# A nanobody against a core-binding domain: the helices and the loop between them

A tryptophan, next to a phenylalanine on one helix, marked our site on a core-binding (CB) domain-containing protein from Kiritimatiellales. Nearby lay a second helix and a loop bearing a glycine and a lysine. No binder here was made or tested; structures and binding effects alike were computed.

The target: MAKEHVKRKMSGKEQVFWGKYAEKLAKYGVSGRNAEWHVRRAQEFVYGLDGLKLNAVSSAYLDSYLDVLGRTPGFKVWQLRQVIYALRILFLEMTELDWPAAYDWKKGSGRLIRHFGIQLPWQAVF

The starting nanobody, numbered sequentially along its chain: EVQLVESGGGLVQAGGSLRLSCAASGFTISGSSLYWYRQAPGKEREWVAAILRSGRTHYADSVKGRFTISRDNSKNTVYLQMNSLKPEDTAVYYCNVLPGGAYPFGDDYWGQGTQVTVSS

Co-folded model of the target and the binder:
Amino acid sequence: MAKEHVKRKMSGKEQVFWGKYAEKLAKYGVSGRNAEWHVRRAQEFVYGLDGLKLNAVSSAYLDSYLDVLGRTPGFKVWQLRQVIYALRILFLEMTELDWPAAYDWKKGSGRLIRHFGIQLPWQAVF
Amino acid sequence: EVQLVESGGGLVQAGGSLRLSCAASGFTISGSSLYWYRQAPGKEREWVAAILRSGRTHYADSVKGRFTISRDNSKNTVYLQMNSLKPEDTAVYYCNVLPGGAYPFGDDYWGQGTQVTVSS
Repeated sequence: MAKEHVKRKMSGKEQVFWGKYAEKLAKYGVSGRNAEWHVRRAQEFVYGLDGLKLNAVSSAYLDSYLDVLGRTPGFKVWQLRQVIYALRILFLEMTELDWPAAYDWKKGSGRLIRHFGIQLPWQAVF
Repeated sequence: EVQLVESGGGLVQAGGSLRLSCAASGFTISGSSLYWYRQAPGKEREWVAAILRSGRTHYADSVKGRFTISRDNSKNTVYLQMNSLKPEDTAVYYCNVLPGGAYPFGDDYWGQGTQVTVSS
């Protein structure tokens, strides 16, 4: 049998965590291949924390993360929206933090304006 | 067996300084991320500072510029230097560690806490 490159095996606790996250996605109507992508977006964030606990993440840290993605060449508008939605569920459902409930998750629209040159219609009229 | 023992708490006047220590045993801190939390009476426990395996530090906005987290790997000890203390800093301070290779899904460990009281 040809040798296959083995991805890092998840520990039992990793499997439980991502299993719970997937259950939360289902409660939000996210399933199938769409759920796989949401899990990937959340994992990219979590594994990029470099030892910073999820419950220690500030809203400023999240703002910076999203700003970097919005400035990344080749990163599309729909991908940024997907990241924002995946992280909203992650922070609301998988953390004990208070700030996610008050966070402006619609900042994606503002990032679209800043990064892609999209103007609000009334502003563009002038 | 992993143990964390905090020390250095006490009563101090506003504007004063304290240095908290957290001595670790049962693992080597050099490969771990280390955290300080605090809990004031009637409030939820809140994160204060982190020093990551890489050496990067992070601070809560309420303490940034006044508190400094550091570690001494040779003594297997993490520190929190607290300057310009305010009555609002009054709390039990807890050391917390996530041993190396366990993040984000390993067990973390907590100390018993040390009381810091800042009088006006």

The binder's CDR3 reached target W18 and F17, with its D107 and D108 forming salt bridges to target K13 and K53. CDR1 and CDR2 met the target loop around G51, and framework W47 rested on target A56. In each round, substitutions were made in the binder, starting from the running best.

## CDR3 and its surroundings

We began with F105I, in CDR3, where the phenylalanine had nestled among target K13, E14, F17, W18 and Y47. The result was a poorer predicted binder, with no reliable placement on the target. Isoleucine is hydrophobic too, so the ring's size and flat shape probably mattered.

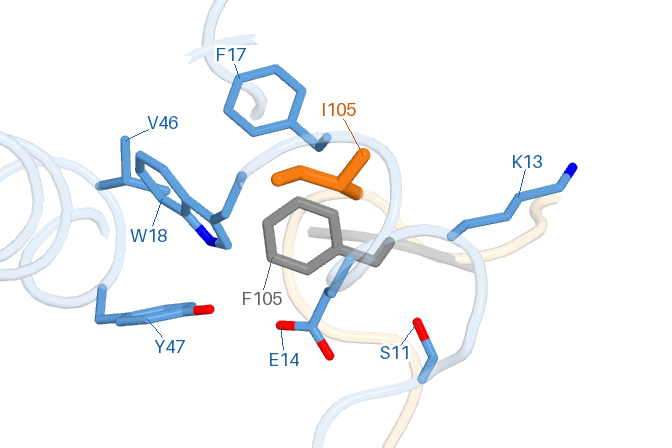
F105I beside target F17, W18 and Y47, with the old side chain gray, the new one orange and target residues blue. Each close-up shows one of several predicted models, with close polar atoms joined by dashes; the text follows the consensus of the predictions, so the two can differ.

Round two paired S32Y in CDR1 with A102R in CDR3, neither original residue having held a steady contact. Predicted binding was poorer, and the binding mode became uncertain. With no contacts to compare, the cause remained open.

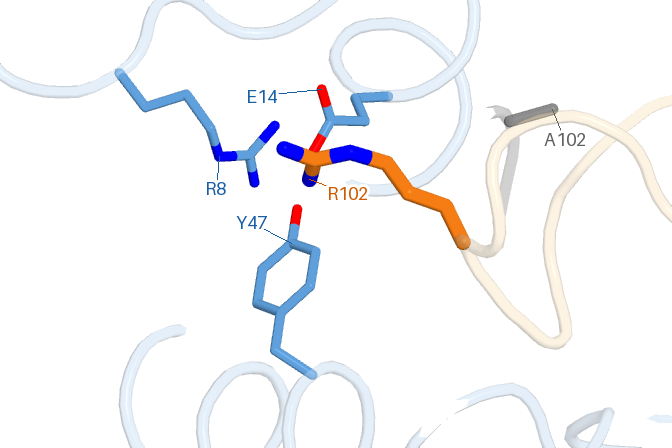
A102R laid onto the earlier pose, near target R8, E14 and Y47.

Next came P104F and F105D, replacing a proline that lay against target V46 and Y47 and the ring beside it. This too was a poorer predicted binder, lacking a settled pose. Putting a carboxylate among aromatics and near target E14 could have been costly, though either substitution might have contributed.

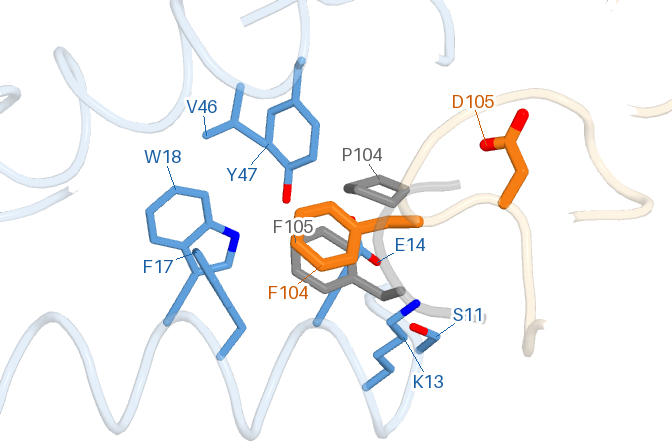
P104F and F105D with target E14, F17, V46 and Y47.

Round four tried P104F with H58M, at a CDR2 histidine touching target L52. The pair made a poorer predicted binder that could not be placed with confidence. Both variants carrying F104 had now lost, hinting at too much bulk, but it was never tried alone.

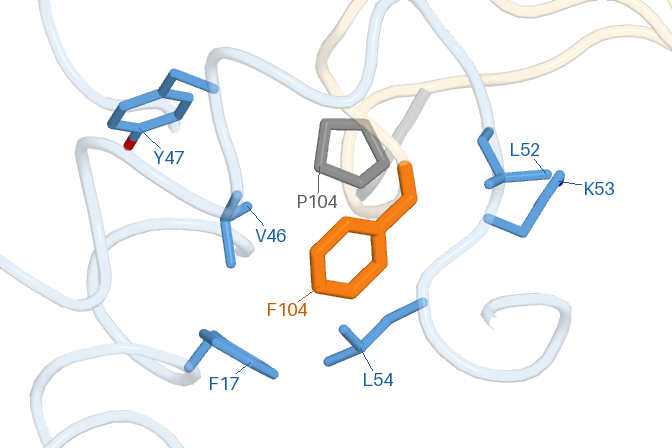
P104F near target V46, Y47 and L52.

F105S and D107Y then replaced the ring among the target's aromatics and the aspartate paired with target K13. Again we had a poorer predicted binder and no dependable pose. Giving up both a hydrophobic contact and a salt bridge was a plausible cause.

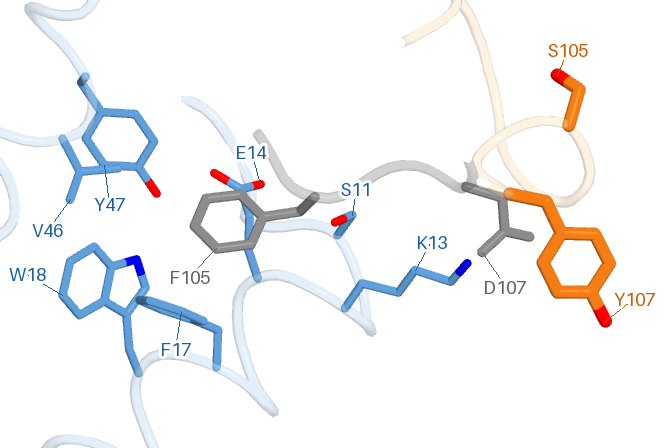
F105S and D107Y laid onto the earlier pose, with target K13, F17 and W18.

## The loop around G51

Round six combined Y35D with A102R. The CDR1 tyrosine had hydrogen-bonded to the backbone of target G51 and leaned on K53, while the alanine had no steady partner. Out came a better predicted binder, which became the running best.

The pose shifted. D35 only grazed K53, while R102 met target D50 and made a backbone-to-backbone hydrogen bond with G51. Binder S33 reached G51, Y103 traded G51 for R8, and F105 traded K13 for V46. Removing the tyrosine may have let the binder reseat itself, although neither substitution could be credited alone.

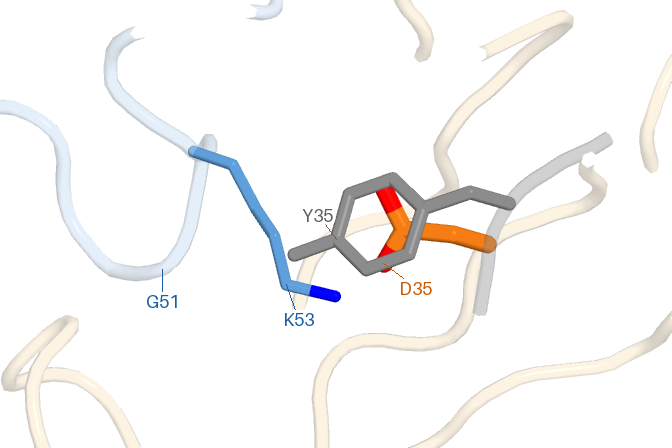
Y35D beside target G51 and K53.

P104N followed by itself, at the proline that had touched target V46 and Y47. It gave a better predicted binder and was carried forward. The asparagine lay against target K53, while binder F105 lost W18 and D108 lost its salt bridge to K53. A modest polar side chain, or a backbone freed from proline, may have suited the loop's edge.

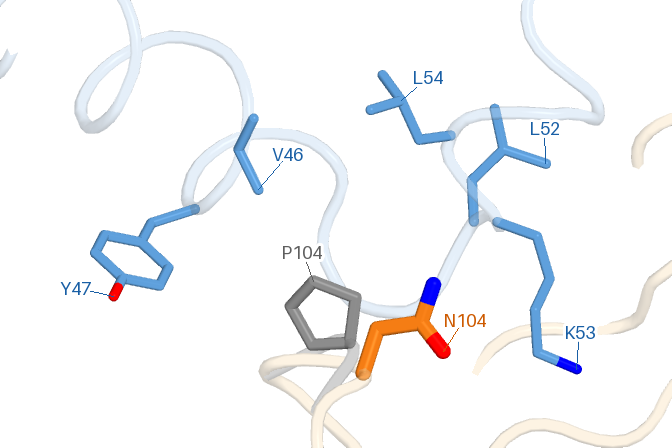
P104N among target V46, Y47 and K53.

## CDR2, CDR3 and the aromatic patch

In round eight, H58I replaced the histidine now touching target L52 and Y61, and F105T the ring against E14, F17, V46 and Y47. The variant was a far poorer predicted binder, with no trustworthy pose. Two flat rings had given way to branched side chains, which probably covered these surfaces less well.

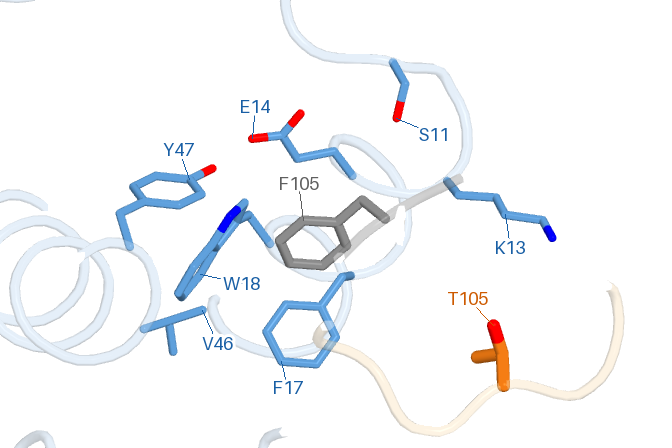
F105T laid onto the earlier pose, near target F17, V46 and Y47.

R53H, at a CDR2 arginine without steady contacts, came with F105P, again at the ring in the aromatic patch. Predicted binding was far poorer and the placement unresolved. Proline would both remove the ring and constrain CDR3, making it the likelier cause.

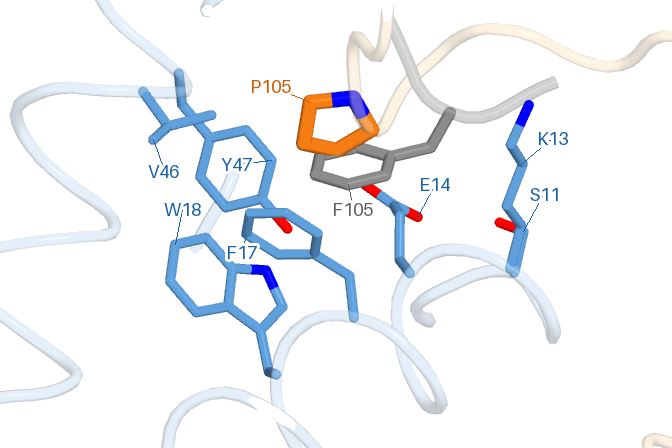
F105P facing target F17, W18 and Y47.

Round ten tried L52H and R102Q. The CDR2 leucine had rested on target G51 and L52, and the arginine's backbone had bonded to G51. Together they made a far poorer predicted binder, without a clear pose. Glutamine could offer the same backbone bond, so I suspected the lost charge or the more polar residue at binder position 52.

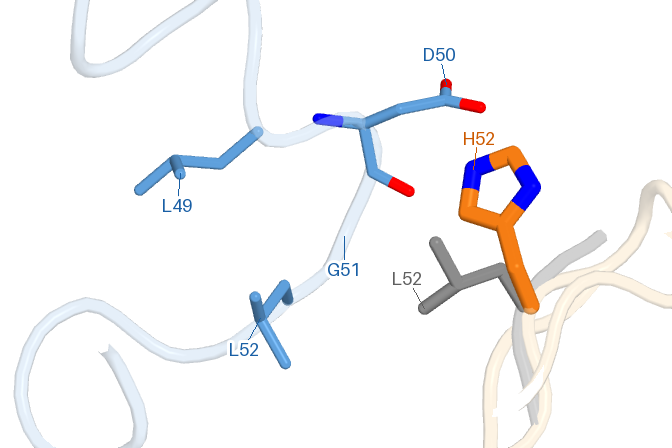
L52H laid onto the earlier pose, beside target D50, G51 and L52.

Then came S33L, at the serine against target G51, and Y103S, at the tyrosine against target R8 and Y47. A far poorer predicted binder resulted, its position uncertain. Leucine may have crowded the loop, and serine may have left Y47 uncovered.

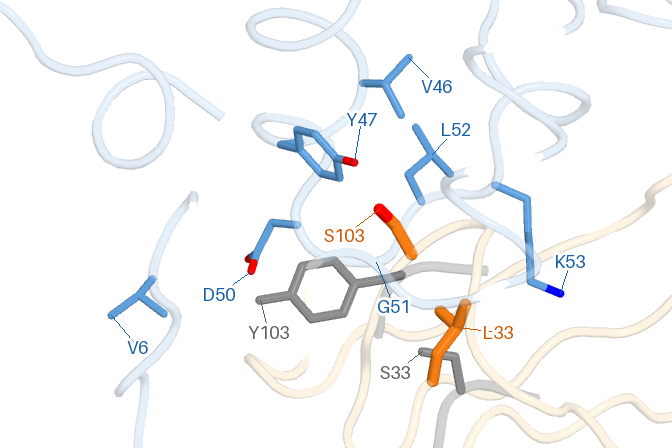
S33L and Y103S with target Y47, D50 and G51.

Round twelve changed only that tyrosine, the partner of R8 and Y47, with Y103E. This was a poorer predicted binder, though it still adopted a pose. The glutamate touched target G51 instead, and binder R102 lost its backbone bond there. N104 gained a hydrogen bond to the backbone of target L54, and F105 regained W18, but these gains apparently did not make up for the ring.

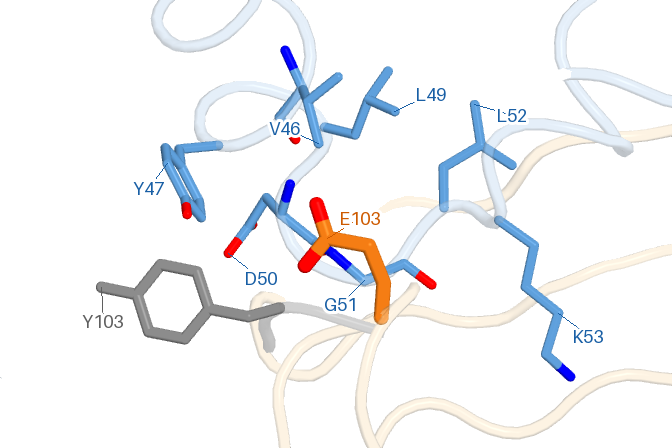
Y103E near target Y47 and G51, with the old binder laid onto the new pose.

N104G and F105Y altered the asparagine against target K53 and the phenylalanine against E14, F17, V46 and Y47. We got a far poorer predicted binder with no credible placement. The added hydroxyl might have fitted badly, or glycine might have loosened CDR3; the round could not separate them.

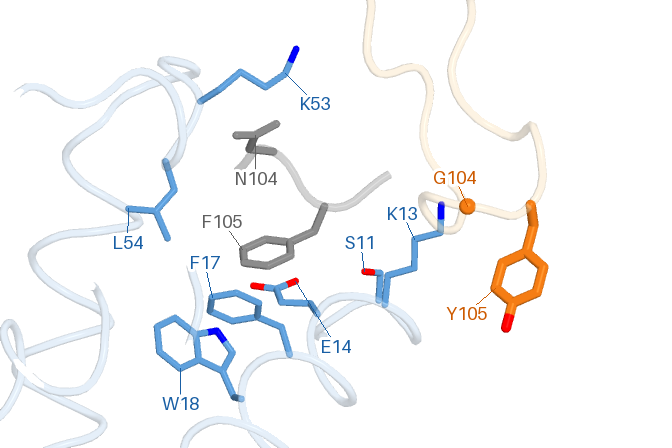
N104G and F105Y laid onto the earlier pose, with target F17, W18 and K53.

## Around L52, Y61 and the loop

Round fourteen joined L34M, at a CDR1 residue without steady contacts, to H58F, at the histidine against target L52 and Y61. This better predicted binder became the running best. F58 kept the same partners, and M34 found none. A less polar ring plausibly suited the leucine and tyrosine, though methionine could have helped indirectly.

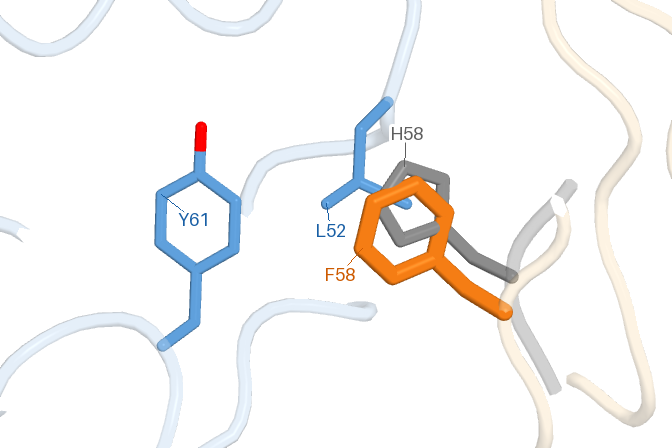
H58F against target L52 and Y61.

G101L came next, at a CDR3 glycine with no lasting target contact. That single substitution produced a far poorer predicted binder with no defined pose. Contacts did not explain it; perhaps CDR3 needed glycine's backbone freedom, or had no room for a side chain.

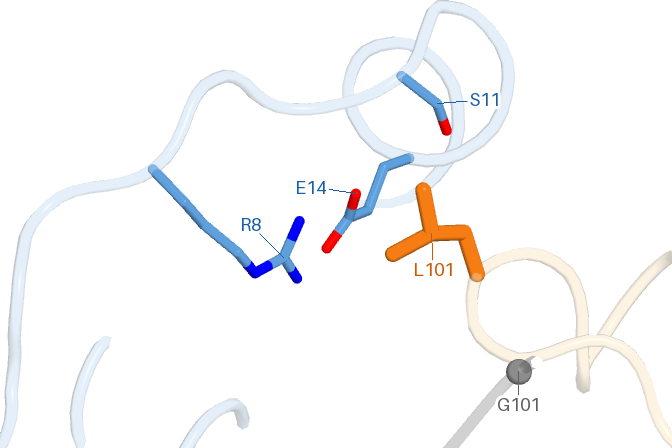
G101L laid onto the earlier pose, near target R8, S11 and E14.

Round sixteen paired S33A, at the serine touching target G51, with P99L, at a CDR3 proline without steady contacts. The design was a better predicted binder, and both substitutions were kept. A33 stayed on G51, and L99 had no steady partner. Elsewhere, binder Y37 hydrogen-bonded to target K53, L98 touched K53 and L52 reached D50, while Y103 left R8. Either substitution might have let the binder settle closer around the loop.

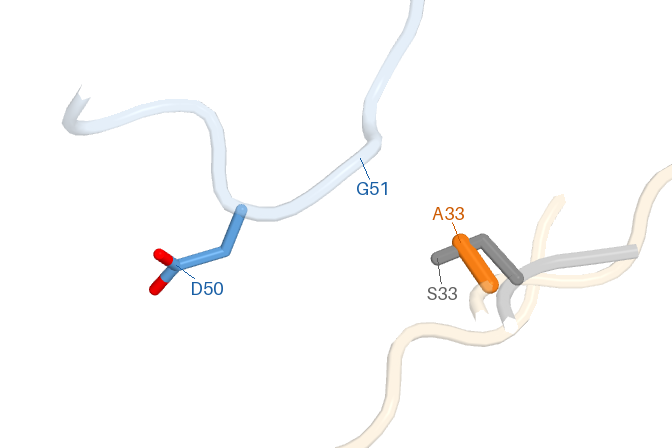
S33A beside target D50 and G51.

Y103I and F105Q replaced the tyrosine on target Y47 and the phenylalanine now touching K13, E14, F17, V46 and Y47. The outcome was a far poorer predicted binder that could not be reliably positioned. Losing both rings probably stripped away much of the hydrophobic contact.

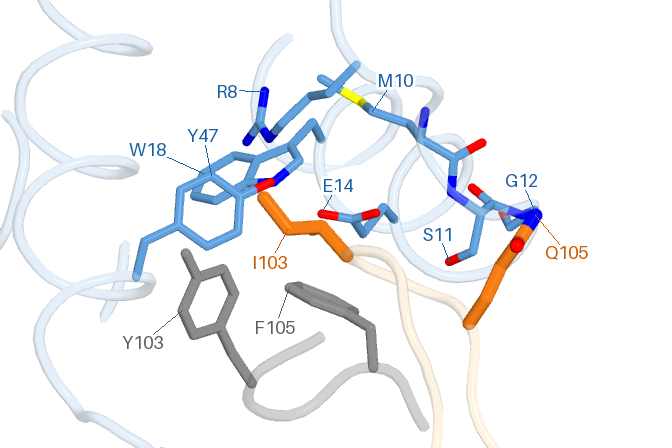
Y103I and F105Q laid onto the earlier pose, near target E14, W18 and Y47.

## The whole interface

The design from round sixteen was the overall best, a far better predicted binder than the start, with a confidently modelled interface. It carried S33A, L34M, Y35D, H58F, P99L, A102R and P104N.

Its sequence: EVQLVESGGGLVQAGGSLRLSCAASGFTISGSAMDWYRQAPGKEREWVAAILRSGRTFYADSVKGRFTISRDNSKNTVYLQMNSLKPEDTAVYYCNVLLGGRYNFGDDYWGQGTQVTVSS

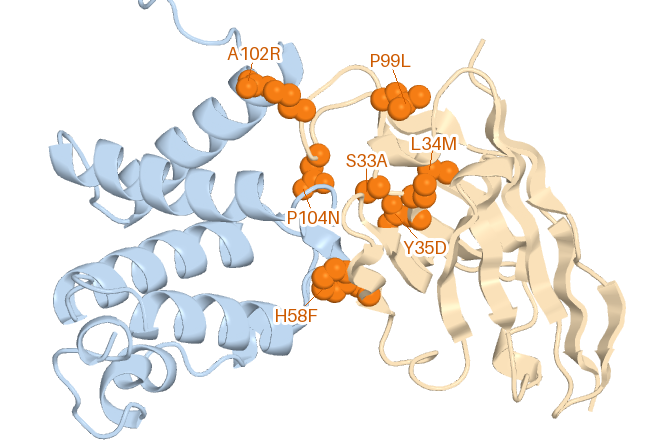
The final complex, target pale blue and binder pale orange, with side chains that differ from the start as orange spheres.

So what did this target want? The predictions favored phenylalanine at binder position 105, against target F17, V46 and Y47, and tyrosine at 103, also on Y47. They favored hydrophobic cover for target L52 from binder L52 and F58, and a small residue at 33 against G51.

Polar contacts framed these patches in the final model. Binder R102 and D107 formed salt bridges with target E14 and K13. Y37 and N96 hydrogen-bonded to target K53, N104 to the backbone of target L52, and the backbone of G106 to K13.

The predictions argued against replacing F105, although only isoleucine was tried there alone, and against glutamate at 103 or leucine in place of G101. More tentatively, since these came in pairs, they disfavored bulky residues at 33 and 104.